The starting design is a 75-residue minibinder that lays helices 1 and 3 against a helical face of its target, a SAV-6107-like HEPN domain-containing protein from Streptomyces. Every structure and binding verdict here comes from a computed model of the interface, not from measurement.

Target sequence: MDHEHWLRGQRLEACRALLAAYDEYAIAASMLTRALEREVEGSRDIGHAFGQAVSAFRNAYWQVRLVGSADVREHASRLRRHFEDHKDCVDQWLDAVLSMQGATIASARAEEERLRVQLGELHDAFMETASRAVSERPANA

Starting binder: SEFERLERGARIIMSSVRSGNISAEEAEEFKRIAREAAPEDRAVLRNIYRLVSRSRFRGNPYFESVLDVLEEALR

Predicted structure:
């Protein structure tokens, strides 16, 4: 009883932490991309928040890997991969702005929009999977 | 400066959600920012709304008032 209750608590917290880290990333990334749309670097504070959010997401992802059910881990893995693709795209866009490479700027901006939509869909799928997993009783595992 | 205000608003919310608390002064500042936000800021506000709504702490009316303003701004 106490061990099963503790494990469900750990799973709930891991999923909540990943969802919170995702939301903070989405805020920081949208602030940074707002600056990049104006072809400026963004403030140091925006850049720091973006880096912090990336680290927090990666840490929260590993917690889900440690305690999550197989289904939750699978959806978290899909979310993590698209998160990394989106982060790399934002980094590429930033680099292009700093290098004043117009064609690369246009390409990165278009790619970011596509990746952002996909990332949002995977976030929604993870949230639904996590909600189901938290609701299930251990005997049904 | 409008960009600086949006950045400040986002930081107020992210810090407040992490701490689980928001002051009346911070809530009023954010609500002004959200009400005055340009249409191109909707994506940022939508992400903020999602964070606050998922992280709500019952018993803090300032978070509830922030949600109300965000819902109006995103309507």
């Amino acid at each position: 009883m106490d061990h099963e209750h503790w494990l469900r608590g750990q799973r709930l917290e891991a999923c909540r932490a990943l969802l919170a880290a995702y939301d903070e990333y989405a805020i920081a990334a949208s602030m940074l991309t707002r600056a990049l749309e104006r072809e400026v670097e963004g403030s140091r504070d925006i850049g720091h928040a973006f880096g912090q959010a990336v680290s927090a997401f990666r840490n929260a992802y590993w917690q889900v890997r440690l305690v999550g059910s197989a289904d939750v881990r699978e959806h978290a893995s899909r979310l993590r991969r698209h998160f990394e693709d989106h982060k790399d795209c934002v980094d590429q866009w930033l680099d292009a702005v700093l290098s004043m490479q117009g064609a690369t700027i246009a390409s990165a901006r278009a790619e970011e929009e596509r990746l952002r939509v996909q990332l949002g869909e995977l976030h929604d799928a993870f949230m639904e999977t996590a909600s189901r997993a938290v609701s299930e009783r251990p005997a049904n595992a | 400066s409008e960009f600086e205000r949006l950045e400040r608003g986002a930081r107020i919310i992210m810090s407040s959600v992490r701490s689980g608390n928001i002051s009346a002064e911070e809530a009023e500042e954010f609500k002004r920012i959200a009400r005055e936000a340009a249409p191109e800021d909707r994506a940022v506000l939508r992400n903020i709304y999602r964070l606050v709504s998922r992280s709500r702490f019952r018993g803090n009316p300032y978070f509830e008032s922030v949600l109300d303003v965000l819902e109006e701004a995103l309507r």

The middle of the site is hydrophobic. Target M31 is covered by binder F3, L6, E7 and V44, and target I27 by binder M14, N47, I48 and L51. Salt bridges flank this patch: binder R50 and R54 pair with target D23, binder R18 with target E24, and binder D41 with target R34. All substitutions are in the binder, and each round starts from the incumbent, the best design so far.

Round 1 makes A10→N in helix 1 with R50→S and L51→V in helix 3. Predicted binding is far weaker. The variant cannot be placed reliably, so only the old contacts offer clues. Serine cannot keep the salt bridge to target D23, valine has less reach toward target E24 and I27, and asparagine puts a polar group near the hydrophobic patch. Any of these could contribute.

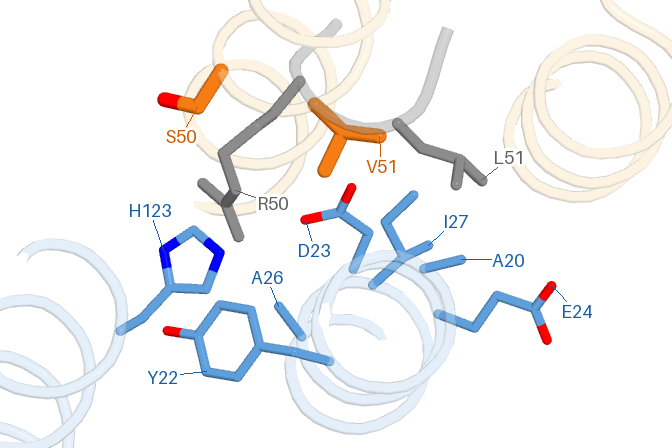
L51→V and R50→S near target D23, E24 and I27, with old side chains in gray, new ones in orange and target residues in blue. These views use one predicted model apiece and draw its polar contacts as dashes; only those that persist from model to model count as bonds in the text.

Round 2 pairs F3→Y with E7→M in helix 1, and is predicted to be deleterious. Tyrosine still touches target R34 and A35 but loses phenylalanine's contacts with M31 and I46, perhaps because its hydroxyl suits that nonpolar spot poorly. Methionine keeps glutamate's packing on target M31 and I46 without its hydrogen bond to S43. Farther away, binder R50 loses its salt bridge.

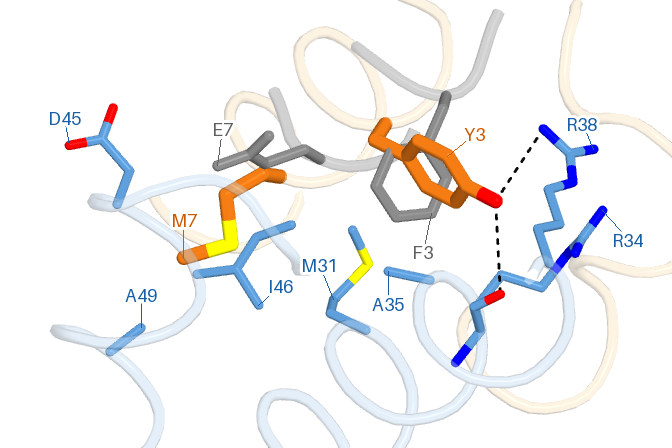
F3→Y and E7→M beside target M31, R34, A35 and I46.

In round 3, L6→D in helix 1 joins I48→V and R50→M in helix 3. Predicted binding weakens, and no dependable pose emerges. The original residues meet target M31, I27 and D23 respectively, so plausible costs include a charge beside the methionine and thinner cover over the isoleucine.

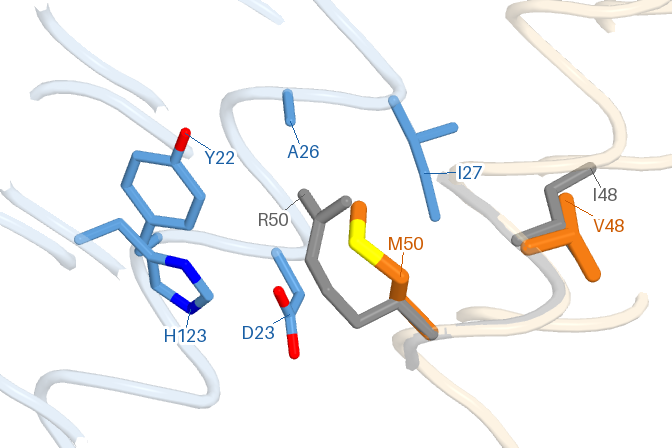
R50→M and I48→V overlaid on the earlier design's pose, near target D23, A26 and I27.

Round 4 tries L6→V, E7→Y and R50→K, a set predicted to be deleterious. The shorter valine no longer holds target M31, while tyrosine lies against target M31 and A49 and gives up I46 and S43. Lysine preserves the positive charge yet makes no lasting contact with target D23, so even a conservative substitution can drop an interaction.

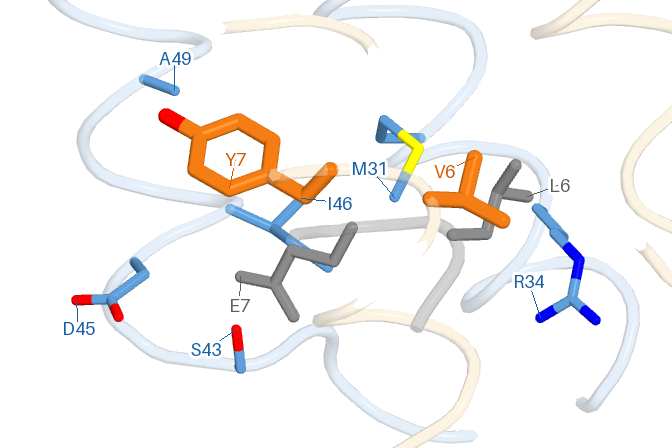
E7→Y and L6→V around target M31, S43, I46 and A49.

Round 5 tests L6→Q alone, and predicted binding is weaker. Glutamine rests on target R34 instead of M31. On helix 3, binder V44 also loses target M31, and binder N47 loses its hold on target A26. Leucine may help seat both helices, which would fit the setbacks in the rounds with aspartate and valine here.

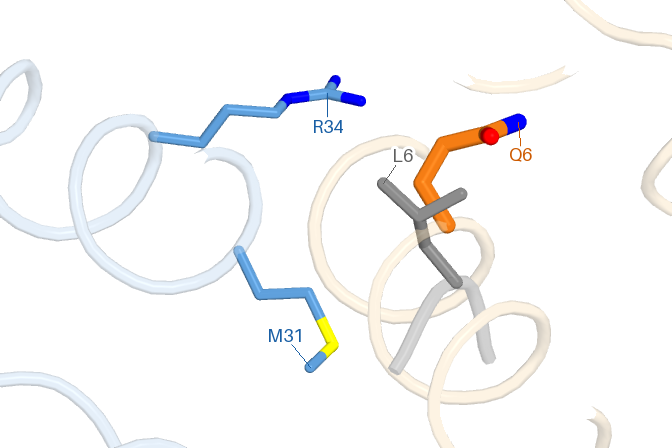
L6→Q next to target M31 and R34.

Round 6 changes helix 3 with V44→F and N47→I. The pair is predicted to be strongly deleterious, leaving the binder's position uncertain. In the incumbent, N47 hydrogen-bonds to target S30 and the backbone of A26, which an isoleucine side chain cannot do. Phenylalanine may also be too bulky for valine's place against target S30 and M31.

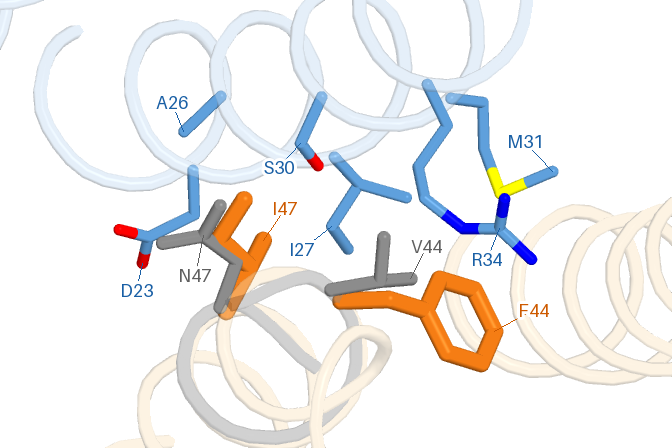
N47→I and V44→F superimposed on the earlier design's pose, with target A26, I27, S30 and M31.

Round 7 combines S15→E in helix 1 with L51→Y in helix 3. Predicted binding is much stronger, and both substitutions enter the incumbent. Tyrosine retains leucine's packing against target D23, E24 and I27 and adds a hydrogen bond to E24. A ring with a polar tip suits this border between hydrophobic and acidic surface. Position 15 has no persistent target contact before or after, so tyrosine is the likelier cause, though the two are not tested separately.

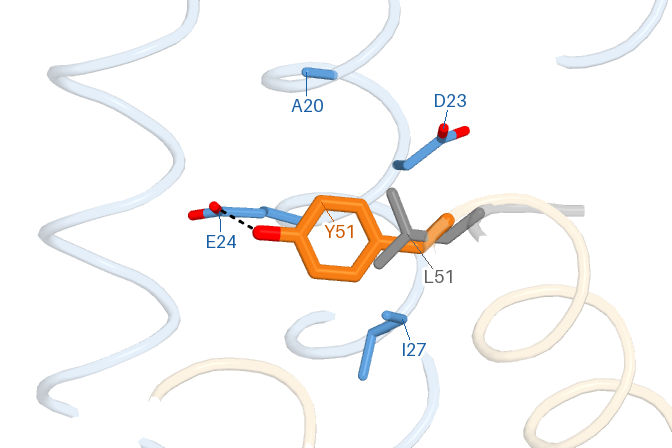
L51→Y against target A20, D23, E24 and I27.

Round 8 follows with Y51→G, which is predicted to be deleterious. Glycine only grazes target D23, and the ring's packing and hydrogen bond are gone. A new contact between binder M14 and target A28 apparently fails to compensate. This supports a substantial side chain at 51, although glycine may also loosen the helix.

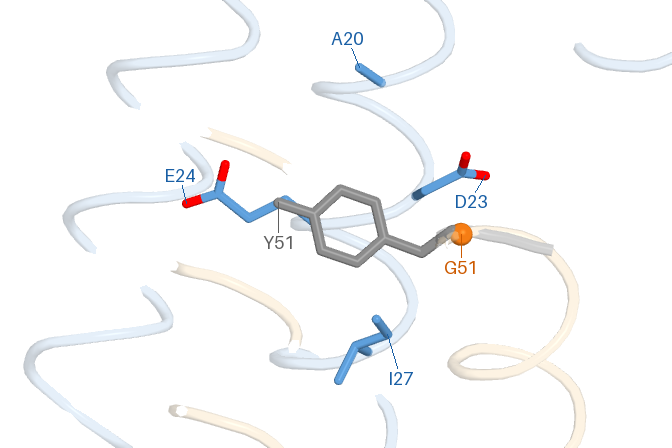
Y51→G with target A20, D23, E24 and I27.

Round 9 makes R50→L, and the predicted effect is neutral, so the incumbent keeps arginine. Leucine does not engage the target, the salt bridge from this position to target D23 disappears, and binder R54 loses its hydrogen bond to target H123. The R50 bridge looks dispensable in this background, possibly because R54 also pairs with D23. That cautions against blaming position 50 for the earlier combined losses.

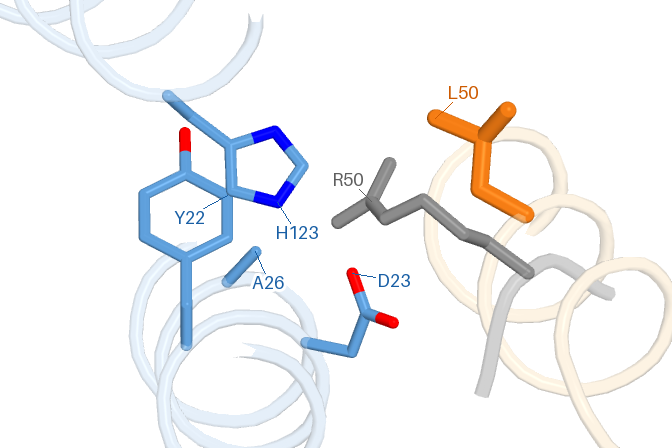
R50→L near target Y22, D23, A26 and H123.

With M14→H in helix 1, round 10 gives weaker predicted binding. Methionine lies against target I27 in the incumbent, whereas histidine contacts target E24 instead. The likely cost is the loss of flexible, nonpolar cover over the central patch.

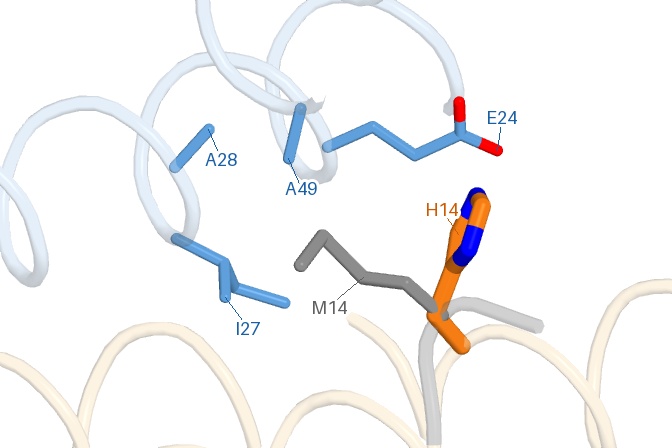
M14→H beside target E24, I27 and A28.

Round 11 brings together R18→E in helix 1 and N47→F and R50→L in helix 3. Predicted binding falls sharply, with no trustworthy pose to inspect. Since R50→L alone is neutral, suspicion falls on the other two. Glutamate would face target E24 with a like charge where arginine forms a salt bridge, and phenylalanine cannot supply asparagine's hydrogen bonds to target A26 and S30.

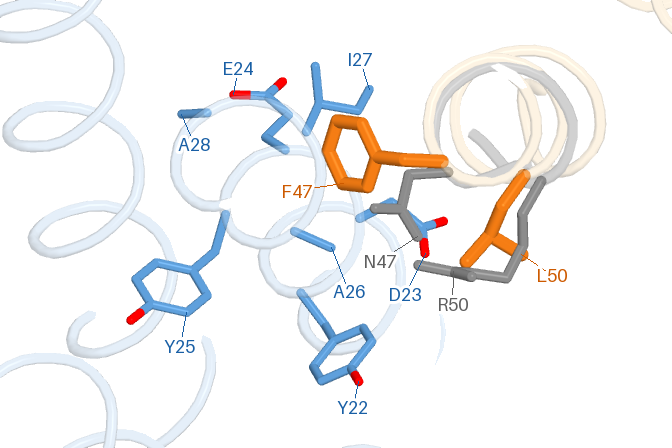
R50→L and N47→F laid over the earlier design's pose, near target D23, A26 and I27.

Round 12 introduces F3→N and M14→Y in helix 1, plus R56→M in a loop. Together they are predicted to be highly deleterious. Asparagine trades broad packing on target M31, R34, A35 and R38 for a hydrogen bond to R34. Methionine drops a salt bridge to target E13, and binder R11 and R50 lose theirs to target D45 and D23. Tyrosine keeps contact with target I27 and hydrogen-bonds to the backbone of E24 and A28, and binder R54 gains a bridge to target D124, but these additions seem not to repay the losses.

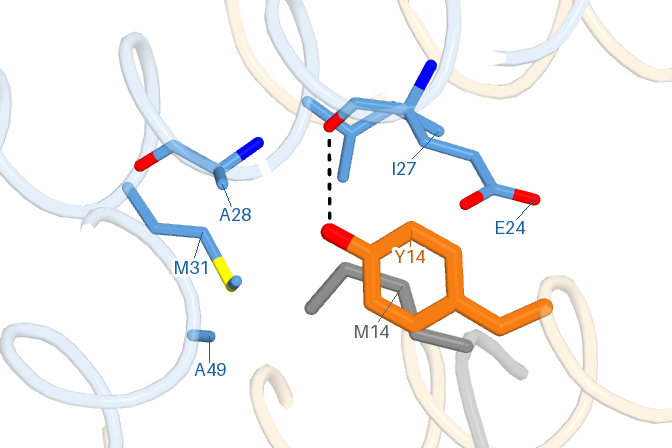
M14→Y among target E24, I27, A28 and M31.

Round 13 makes V44→I in helix 3. It is predicted to be beneficial and is carried into the incumbent. Isoleucine keeps valine's contacts with target S30 and M31 and also reaches R34. One extra carbon on the same β-branched framework probably fills spare room without disturbing the fit.

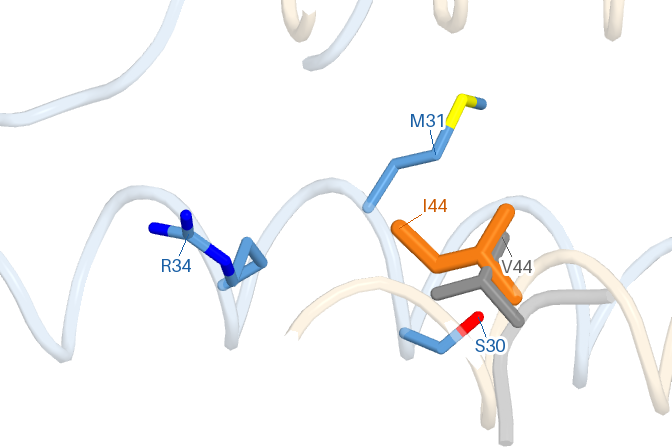
V44→I against target S30, M31 and R34.

In round 14 the substitutions are E7→H, I44→L and I48→V, and predicted binding is far weaker. Histidine still packs against target M31 and I46 but hydrogen-bonds to the M31 backbone instead of S43. Leucine shifts from target R34 toward I27, valine stays on I27, and binder F3 exchanges target M31 for R38. These modest rearrangements do not readily explain so large a drop.

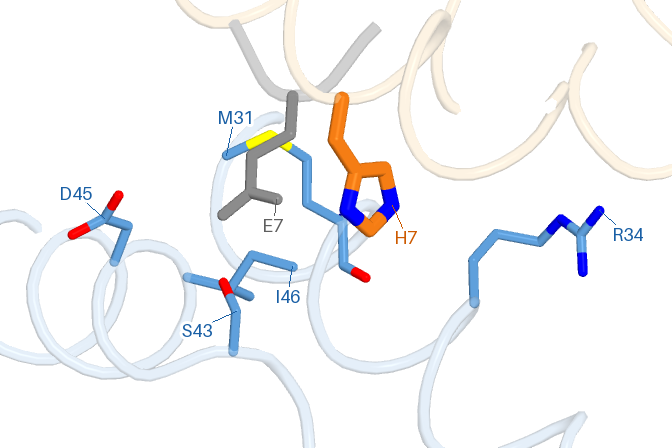
E7→H near target M31, S43, D45 and I46.

Round 15 applies R18→W in helix 1, D41→L in the loop before helix 3, and R54→I in that helix. The combination is predicted to be severely deleterious, and its binding geometry is unresolved. Each substitution removes a salt-bridge partner, for target E24, R34 and D23 respectively. Charge pairing around the rim probably matters collectively, but the individual shares are unknown.

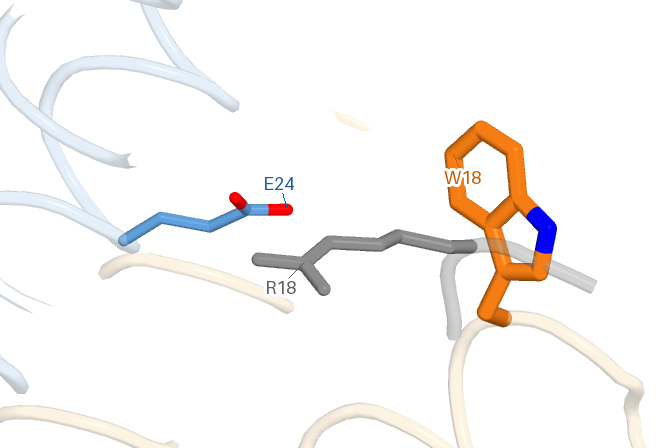
R18→W placed on the earlier design's pose, beside target E24.

Round 16 combines E7→V and R11→N in helix 1 with A43→I in helix 3. Predicted binding is stronger, making this the incumbent. Valine keeps the packing on target M31 and I46 and removes a negative charge near D45, at the price of the S43 hydrogen bond. Asparagine gives up arginine's bridge to target D45 and only brushes the surface. Isoleucine reaches target S30, R34 and R116, where alanine has no stable contact. Nearby, binder F3 moves off target M31 and onto R38, binder D41 gains a bridge to R38, and binder E40 swaps its bridge to target R34 for a backbone hydrogen bond. Added packing and reduced repulsion are both plausible causes, and neither is isolated.

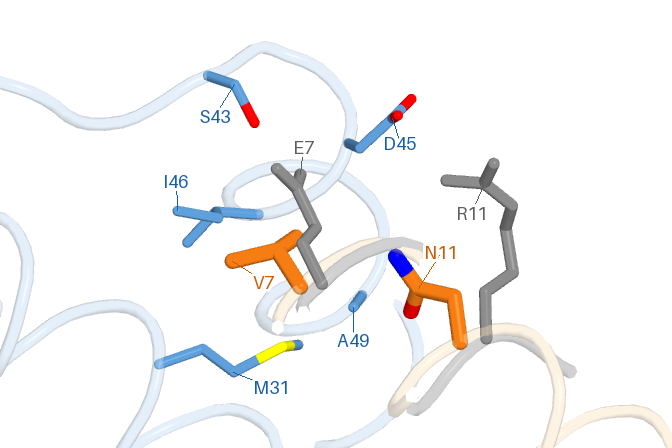
E7→V and R11→N around target M31, S43, D45 and I46.

The best design overall carries E7→V, R11→N, S15→E, A43→I, V44→I and L51→Y. Its interface is modelled with confidence, and its predicted binding is far stronger than the starting design's.

Final binder: SEFERLVRGANIIMESVRSGNISAEEAEEFKRIAREAAPEDRIILRNIYRYVSRSRFRGNPYFESVLDVLEEALR

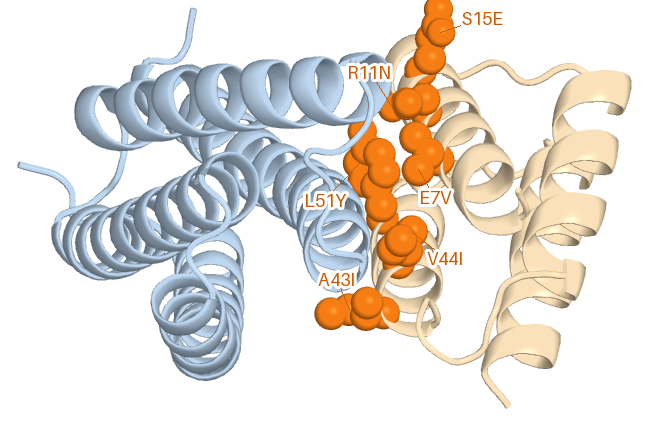
The final complex, with the target in pale blue, the binder in pale orange and side chains that differ from the start as orange spheres.

Against this target, the predictions favor well-fitted nonpolar cover over I27 and M31, extending toward R34 and I46. On the binder, single substitutions support leucine over glutamine at 6, methionine over histidine at 14, isoleucine over valine at 44, and tyrosine over glycine at 51, where the ring can both pack and hydrogen-bond to target E24. Binder F3, V7, I43 and I48 complete that surface, though their evidence comes only from combined changes.

With the same caveat, the predictions favor a compact hydrogen-bonding residue at binder 47 for target A26 and S30, positive charges at binder 18 and 54 for target E24 and D23, and an acid at binder 41 for target R34 and R38. Binder position 50 tolerates leucine. The things to avoid are polar replacements for the binder's hydrophobic contacts at 3, 6 and 14, hydrophobic replacements for N47, and stripping several rim charges at once.